# Changing a minibinder against a GntR family regulator

The target is a GntR family transcriptional regulator from Thermotogaceae, possibly a single domain of it. Its binding site combines an exposed strand edge with neighbouring helices and loops.

Target sequence: MLDRNSPIPLYVQLRELIKEKILKGEWKEGEKIPGEYDLMEQYQVSRATVREAIEGLIKEGLLVRKHGYGTFVRKLRPSLGFEPLISLSYALETFGMVSHNVVLECGFISPNQELLKQAKWKDLEKVYFVKRLRFVDDIPIAVESSYFLPEIGQLLYHRNLQGSIAKILIEEVQLEVKKVEQVLLPRLATDEERKLMNLPTTTQVIEMQRWIYAEGFNKVVYYLNLSMRDDLSQLKR

Starting binder, 74 residues: SKAYRFEAYNPKEALEQLKEAKESGNPDFKPVVLGLLSQVYKSLIAQGDEDDEDDLEIFEEWKEIREEFEEEFF

Here is the predicted structure of the unmutated complex.
């Protein structure tokens, strides 16, 4: 059950146990989960531990809080299975690493021909651009450039973009993902990437490119270009 | 140092291609591939659209991936 001798924090362990119950169907879609007091008693943990675990699952889109009525398993939608393929942060957070993002730049831009080609767009006058620096345990690990169709950008520009953009796309935009394409390739970091992530001058990065397709659109809705440092093992202690 | 590419119309296709990427042994991709595998397994478990034997196998494979990731980063 919970392992108090593990280096993994109790709130992470509890979050994963609750997630496993949801994923295995022990609590059905739309079902109310036990309250905070009941979870404290069942797992012998503090209220803070329970709250942190629950807030994490709400942020992941597995639970929803209905003020005054409790916490419920969110009803599944077809595109929830694709969220891990459009966001990296879930993998890192699963293992207890504290991740956060800083928005470096965002806004509507006029794409040049190189961007149009990279994003597999033929003809597009505007795109919505979000550039973020991603951190794990206060170490910059990735530079992310995200490009969206303008109609998607109209739904994003006024929102908090430091959190999960994938969650916004699935839950609020209700994007039904149809297909994901991805390329991973190693390359040398650019000068900007080295400065942003504080890397040595000869550091390699892993570039991840993703093209997301959705129902109701006949072109890529979201092009992601993310450069991640390849020395993540030094995050171990 | 070759690029790795995949295309998926559902998470199960992504799973199979990510397993192939992990087995190819390119160490440059291992952390990213393990992270993506872990999340795709969780997504498949959440959908619950396979029989009981398939669900148990998917769950056991996910546990193995989780343990391998912990060995790499913890």

The binder's opening strand makes backbone hydrogen bonds with target Val180, Gln182 and Leu184. Three helices follow: the first meets target Gly81, Phe82 and Leu85, the second stretches from target Pro186 to Pro84 and Thr94, and the third covers target Phe95.

Every structure and effect on binding here is computed rather than measured. Each variant changes binder residues in the running best and is compared with it.

## Lysine 63 to glutamate

With glutamate here, the binder is predicted to bind about as well as before. Neither side chain keeps a contact with the target from this third-helix position, which probably explains why reversing the charge matters so little. The change is not kept.

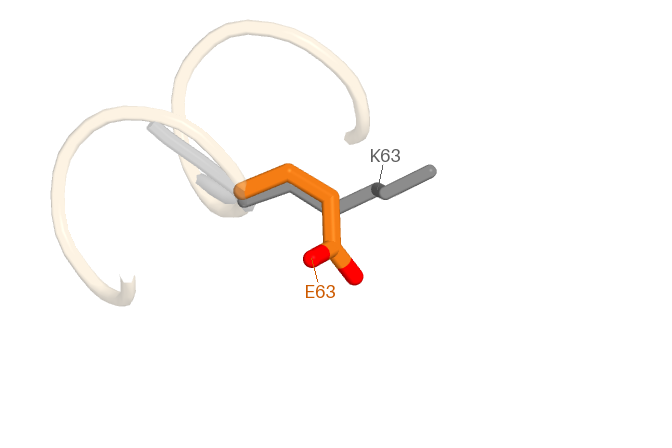
Lysine 63 (gray) to glutamate (orange), with the old binder overlaid on the new pose; target residues, blue in other close-ups, are too distant to draw. In every panel, a dashed line is a polar contact in that particular model; a bond that most other predictions lack is treated as absent in the text.

## Glutamine 39 to valine

Valine leaves predicted binding essentially unchanged. In the second helix, binder Gln39 lies against target Pro84, Tyr90 and Ala91 and hydrogen-bonds to Thr94 and the Tyr90 backbone. Valine retains only the Pro84 and Ala91 contacts, suggesting that those hydrogen bonds bring little net benefit. The starting design remains the running best.

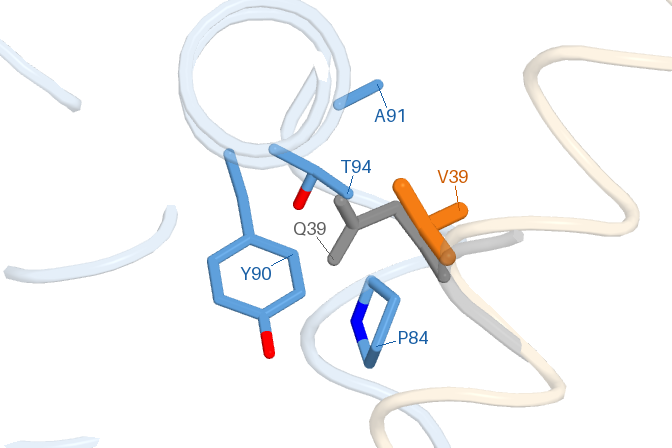
Glutamine 39 to valine, with target Pro84, Tyr90, Ala91 and Thr94.

## Glutamine 39 to methionine, lysine 42 to phenylalanine, aspartate 54 to glutamate

This variant is predicted to bind worse and is dropped. Binder Gln39 and Lys42 both hydrogen-bond to target Thr94, while binder Asp54 has no lasting contact. The bulky nonpolar replacements may fit poorly, but the variant cannot be placed reliably on the target, so the cause stays open.

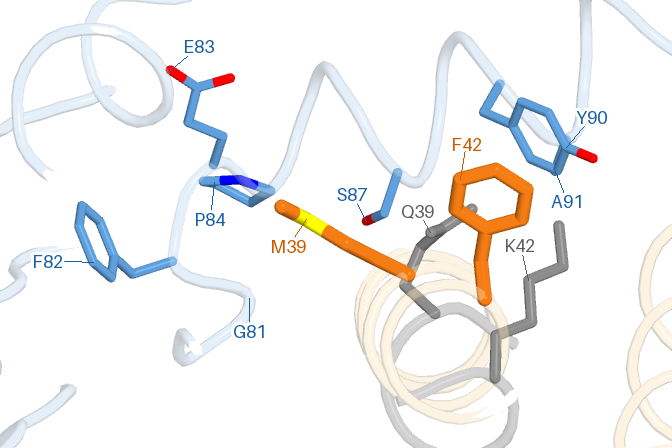
Glutamine 39 to methionine and lysine 42 to phenylalanine, with target residues including Pro84, Tyr90 and Ala91.

## Valine 32 to tryptophan, phenylalanine 73 to glutamine, phenylalanine 74 to leucine

Worse binding is predicted for this trio, and it is discarded. Beforehand, binder Val32 sits against target Leu184 and Met228, binder Phe73 against target Leu232, and binder Phe74 against target Phe95 and Met97. Tryptophan could crowd the space valine fills, or the terminal rings could be missed. Without a dependable model of the complex, neither idea is confirmed.

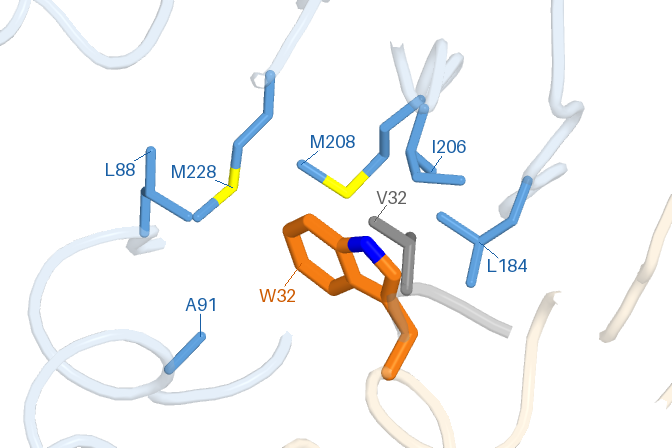
Valine 32 to tryptophan, with target residues including Leu184, Ile206 and Met228.

## Lysine 2 to phenylalanine, alanine 14 to leucine, valine 32 to methionine

The resulting binder is predicted to bind far worse, so the starting design stands. Binder Lys2 only grazes the target, while binder Ala14 rests on target Leu85 and binder Val32 on target Leu184 and Met228. Enlarging two small interface residues may push the surfaces apart, although the new binding arrangement is uncertain and no change is isolated.

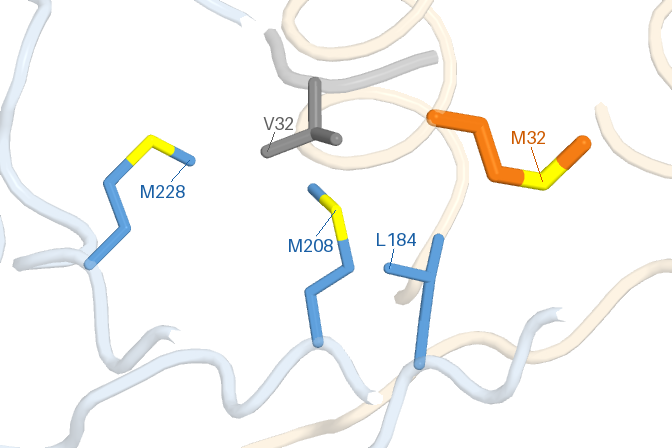
Valine 32 to methionine, overlaid on the earlier design's pose, with target Leu184, Met208 and Met228.

## Glutamine 39 to alanine

The alanine variant is predicted to bind better and becomes the running best. Like valine, alanine touches target Pro84 and Ala91 and gives up glutamine's hydrogen bonds. Binder Lys42 also settles against target Thr94. Since valine brings no gain, nonpolar character alone seems insufficient: alanine's smaller size may allow a closer fit, and it suits a helix better than branched valine does.

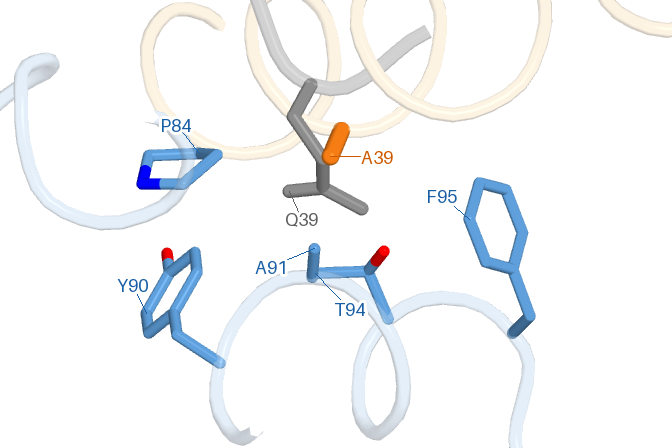
Glutamine 39 to alanine, with target Pro84, Tyr90, Ala91, Thr94 and Phe95.

## Phenylalanine 29 to leucine, glutamate 50 to aspartate

Predicted binding is worse with this pair, which is set aside. Binder Phe29 spans target Leu184, Leu185, Pro186 and Ile206, whereas leucine reaches only Leu184 and Pro186. Binder position 50, in a loop, holds no contact either way. Farther along the second helix, contacts with target Leu80, Glu83 and Pro84 disappear, and these losses may outweigh new packing around position 29.

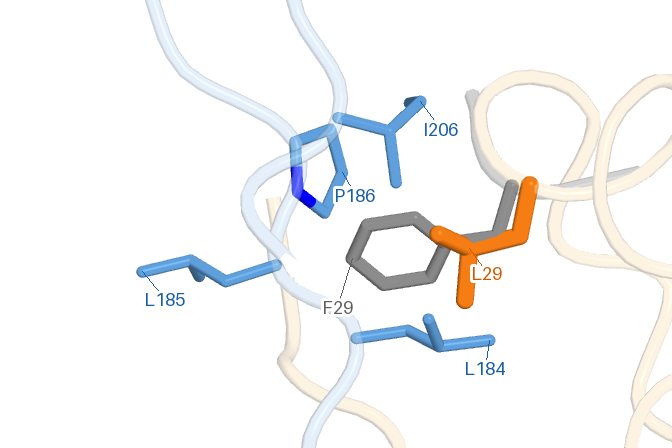
Phenylalanine 29 to leucine, with target Leu184, Leu185, Pro186 and Ile206.

## Tyrosine 4 to phenylalanine, phenylalanine 6 to leucine

Together these changes give a design predicted to bind better, and both carry forward. The two strand positions keep their backbone hydrogen bonds and packing with target Leu184 and Gln182, though binder Leu6 lacks the old ring's contact with target Leu85. Removing tyrosine's hydroxyl may suit the nonpolar Leu184, but the contacts do not explain the gain.

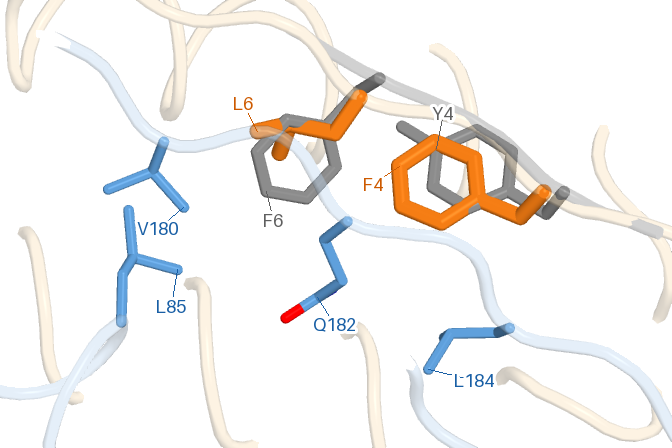
Tyrosine 4 to phenylalanine and phenylalanine 6 to leucine, with target Leu85, Val180, Gln182 and Leu184.

## Phenylalanine 29 to leucine, leucine 36 to glutamine, alanine 46 to glutamate

This combination is predicted to bind better and takes over as the running best. Binder Gln36 preserves leucine's contact with target Leu85 and adds a hydrogen bond to target Gln182. Where binder Ala46 has no stable partner, the longer, negatively charged glutamate forms a salt bridge with target Arg77 and a hydrogen bond with target Tyr90.

Binder Leu29 touches target Leu184, Pro186 and Ile206 but loses Leu185. Because it also appears in a variant predicted to bind worse, the new polar contacts are the likelier source of the gain, though neither is tested alone.

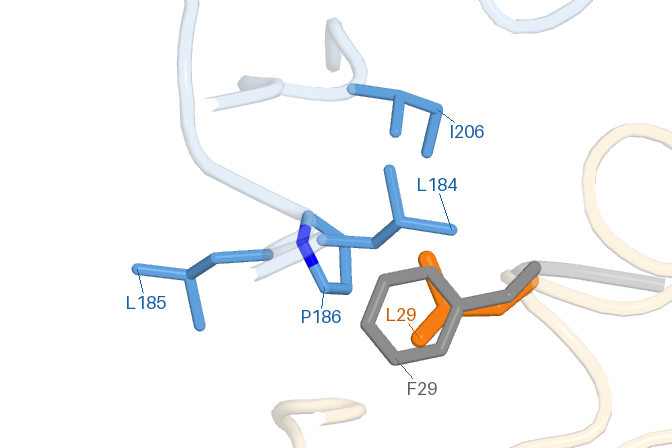
Phenylalanine 29 to leucine in this variant, beside target Leu184, Leu185, Pro186 and Ile206.

## Alanine 14 to proline, phenylalanine 73 to threonine

The pair is predicted to bind worse and is not adopted. In the running best, binder Ala14 and Phe73 only brush the target, while their replacements rest on target Leu85 and Leu232, respectively. Contacts fade elsewhere, between binder Glu7 and target Glu181 and between binder Gln47 and target Leu80. Proline lacks a backbone amide hydrogen and may distort the first helix, but threonine could also contribute.

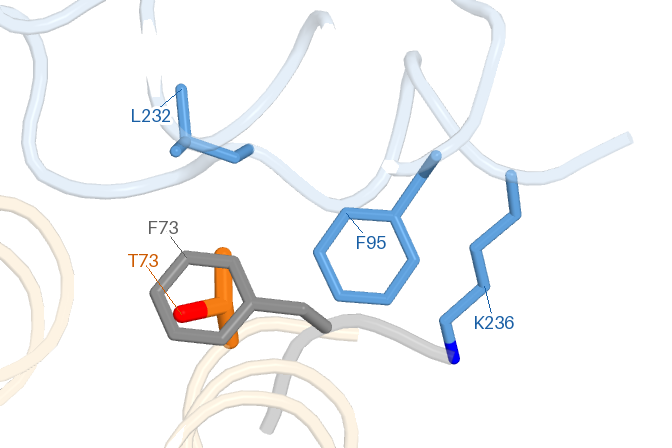
Phenylalanine 73 to threonine, with target Phe95, Leu232 and Lys236.

## Tyrosine 9 to glutamate, phenylalanine 69 to tyrosine

Predicted binding holds steady, and the running best stays. Binder Glu9 lies against target Lys179 as tyrosine does, forming no salt bridge despite the opposite charges. Binder Tyr69 preserves the aromatic contact with target Phe95.

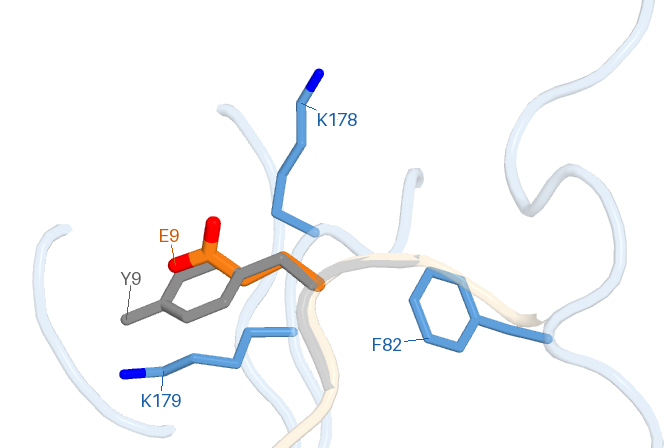
Tyrosine 9 to glutamate, with target Phe82, Lys178 and Lys179.

## Leucine 34 to phenylalanine

Phenylalanine makes no clear difference to predicted binding and is not retained. Binder Leu34 has no persistent contact, and the ring only skims target Phe95. Elsewhere, contacts are gained with target Leu85, Ile206 and Leu232 and lost with Leu80 and Pro84, perhaps cancelling out.

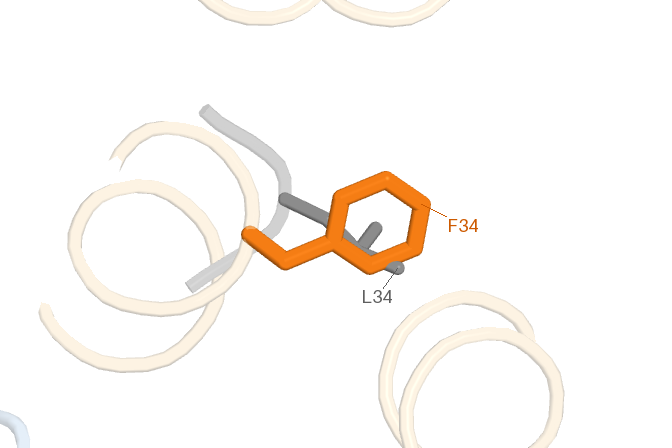
Leucine 34 to phenylalanine, with no target residue near enough to draw.

## Valine 40 to glutamine, glutamine 47 to leucine

This variant is predicted to bind much like the running best, which stays in place. Binder Gln40 keeps valine's contact with target Pro84 but trades Leu85 packing for a hydrogen bond to the target Gly81 backbone. Binder Leu47 meets target Arg77 and Leu80 just as glutamine does.

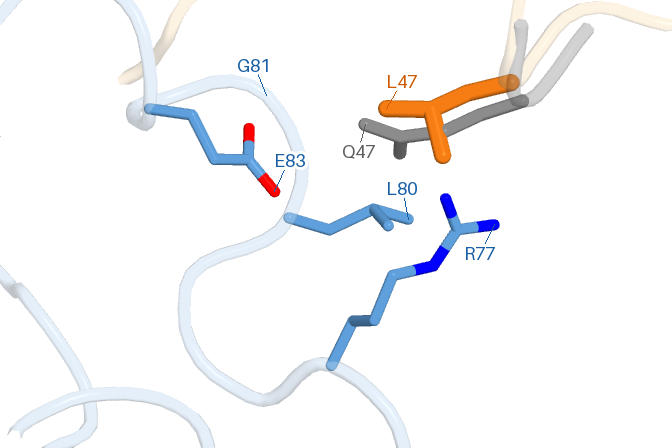
Glutamine 47 to leucine, with target Arg77, Leu80, Gly81 and Glu83.

## Aspartate 28 to glutamate, glutamine 47 to methionine

The prediction is for similar binding, so neither change is kept. Binder residue 28 touches target Pro186 at either length. Binder Met47 stays on target Leu80 while exchanging Arg77 for Gly81, suggesting that this position tolerates several side chains.

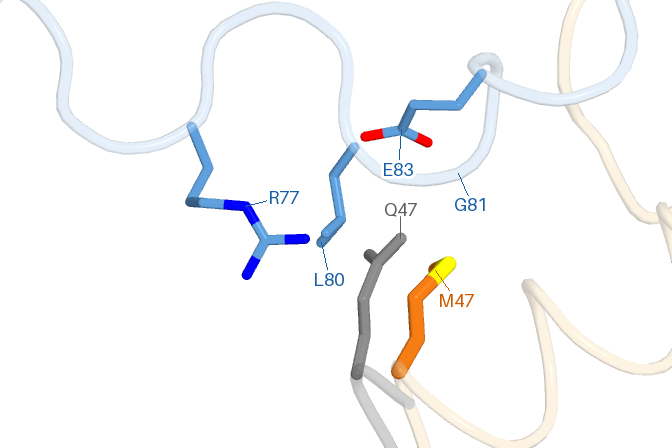
Glutamine 47 to methionine, with target Arg77, Leu80, Gly81 and Glu83.

## Alanine 3 to phenylalanine, arginine 5 to tyrosine, serine 43 to tryptophan

These aromatic replacements leave predicted binding about level and are not carried forward. Binder Phe3 makes fuller contact than alanine with target Val183 and Leu185, while binder Tyr5 swaps arginine's Val183 contact for packing and a hydrogen bond with target Glu181. Binder Trp43 covers target Leu80, Gly81 and Pro84 but forfeits serine's hydrogen bonds to target Arg77 and Glu83. Gains and losses may balance.

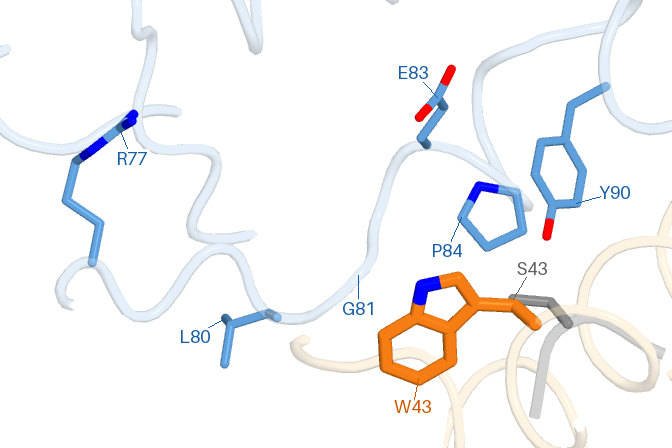
Serine 43 to tryptophan, with target residues including Arg77, Leu80, Glu83 and Pro84.

## The final design

The best design overall carries Phe4, Leu6, Leu29, Gln36, Ala39 and Glu46. It is predicted to bind far better than the start, and its interface is modelled with confidence.

Final sequence: SKAFRLEAYNPKEALEQLKEAKESGNPDLKPVVLGQLSAVYKSLIEQGDEDDEDDLEIFEEWKEIREEFEEEFF

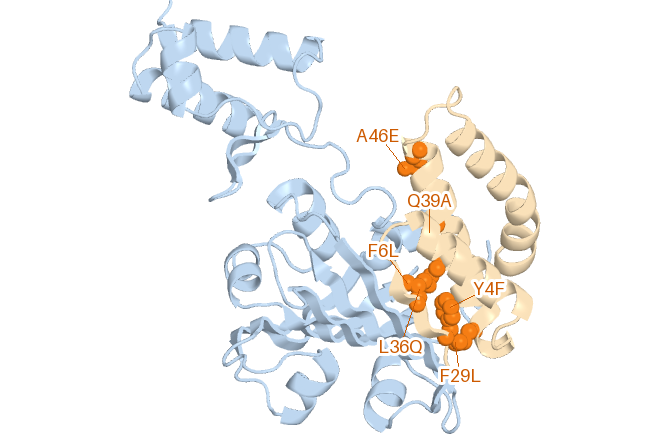
The final complex, with the target pale blue, the binder pale orange and side chains that differ from the start as orange spheres.

## What this target wants from a binder

The predictions favor a binder strand whose positions 4, 6 and 8 pair with the backbone of target Leu184, Gln182 and Val180, with phenylalanine and leucine preferred as a pair at 4 and 6.

The binder's second helix supplies much of the remaining interface. Nonpolar residues at 29 and 32 cover target Leu184 and Ile206, and a small alanine at 39 fits against target Pro84 and Ala91. Alongside Leu29, the predictions favor glutamine at 36 to reach target Gln182 and glutamate at 46 to reach target Arg77 and Tyr90. Binder position 47 appears permissive, and added aromatic surface brings no automatic gain.

The predictions discourage bulk at binder position 32, leucine or proline at 14, and large nonpolar residues at 39 and 42 together, although each warning rests on variants with several changes.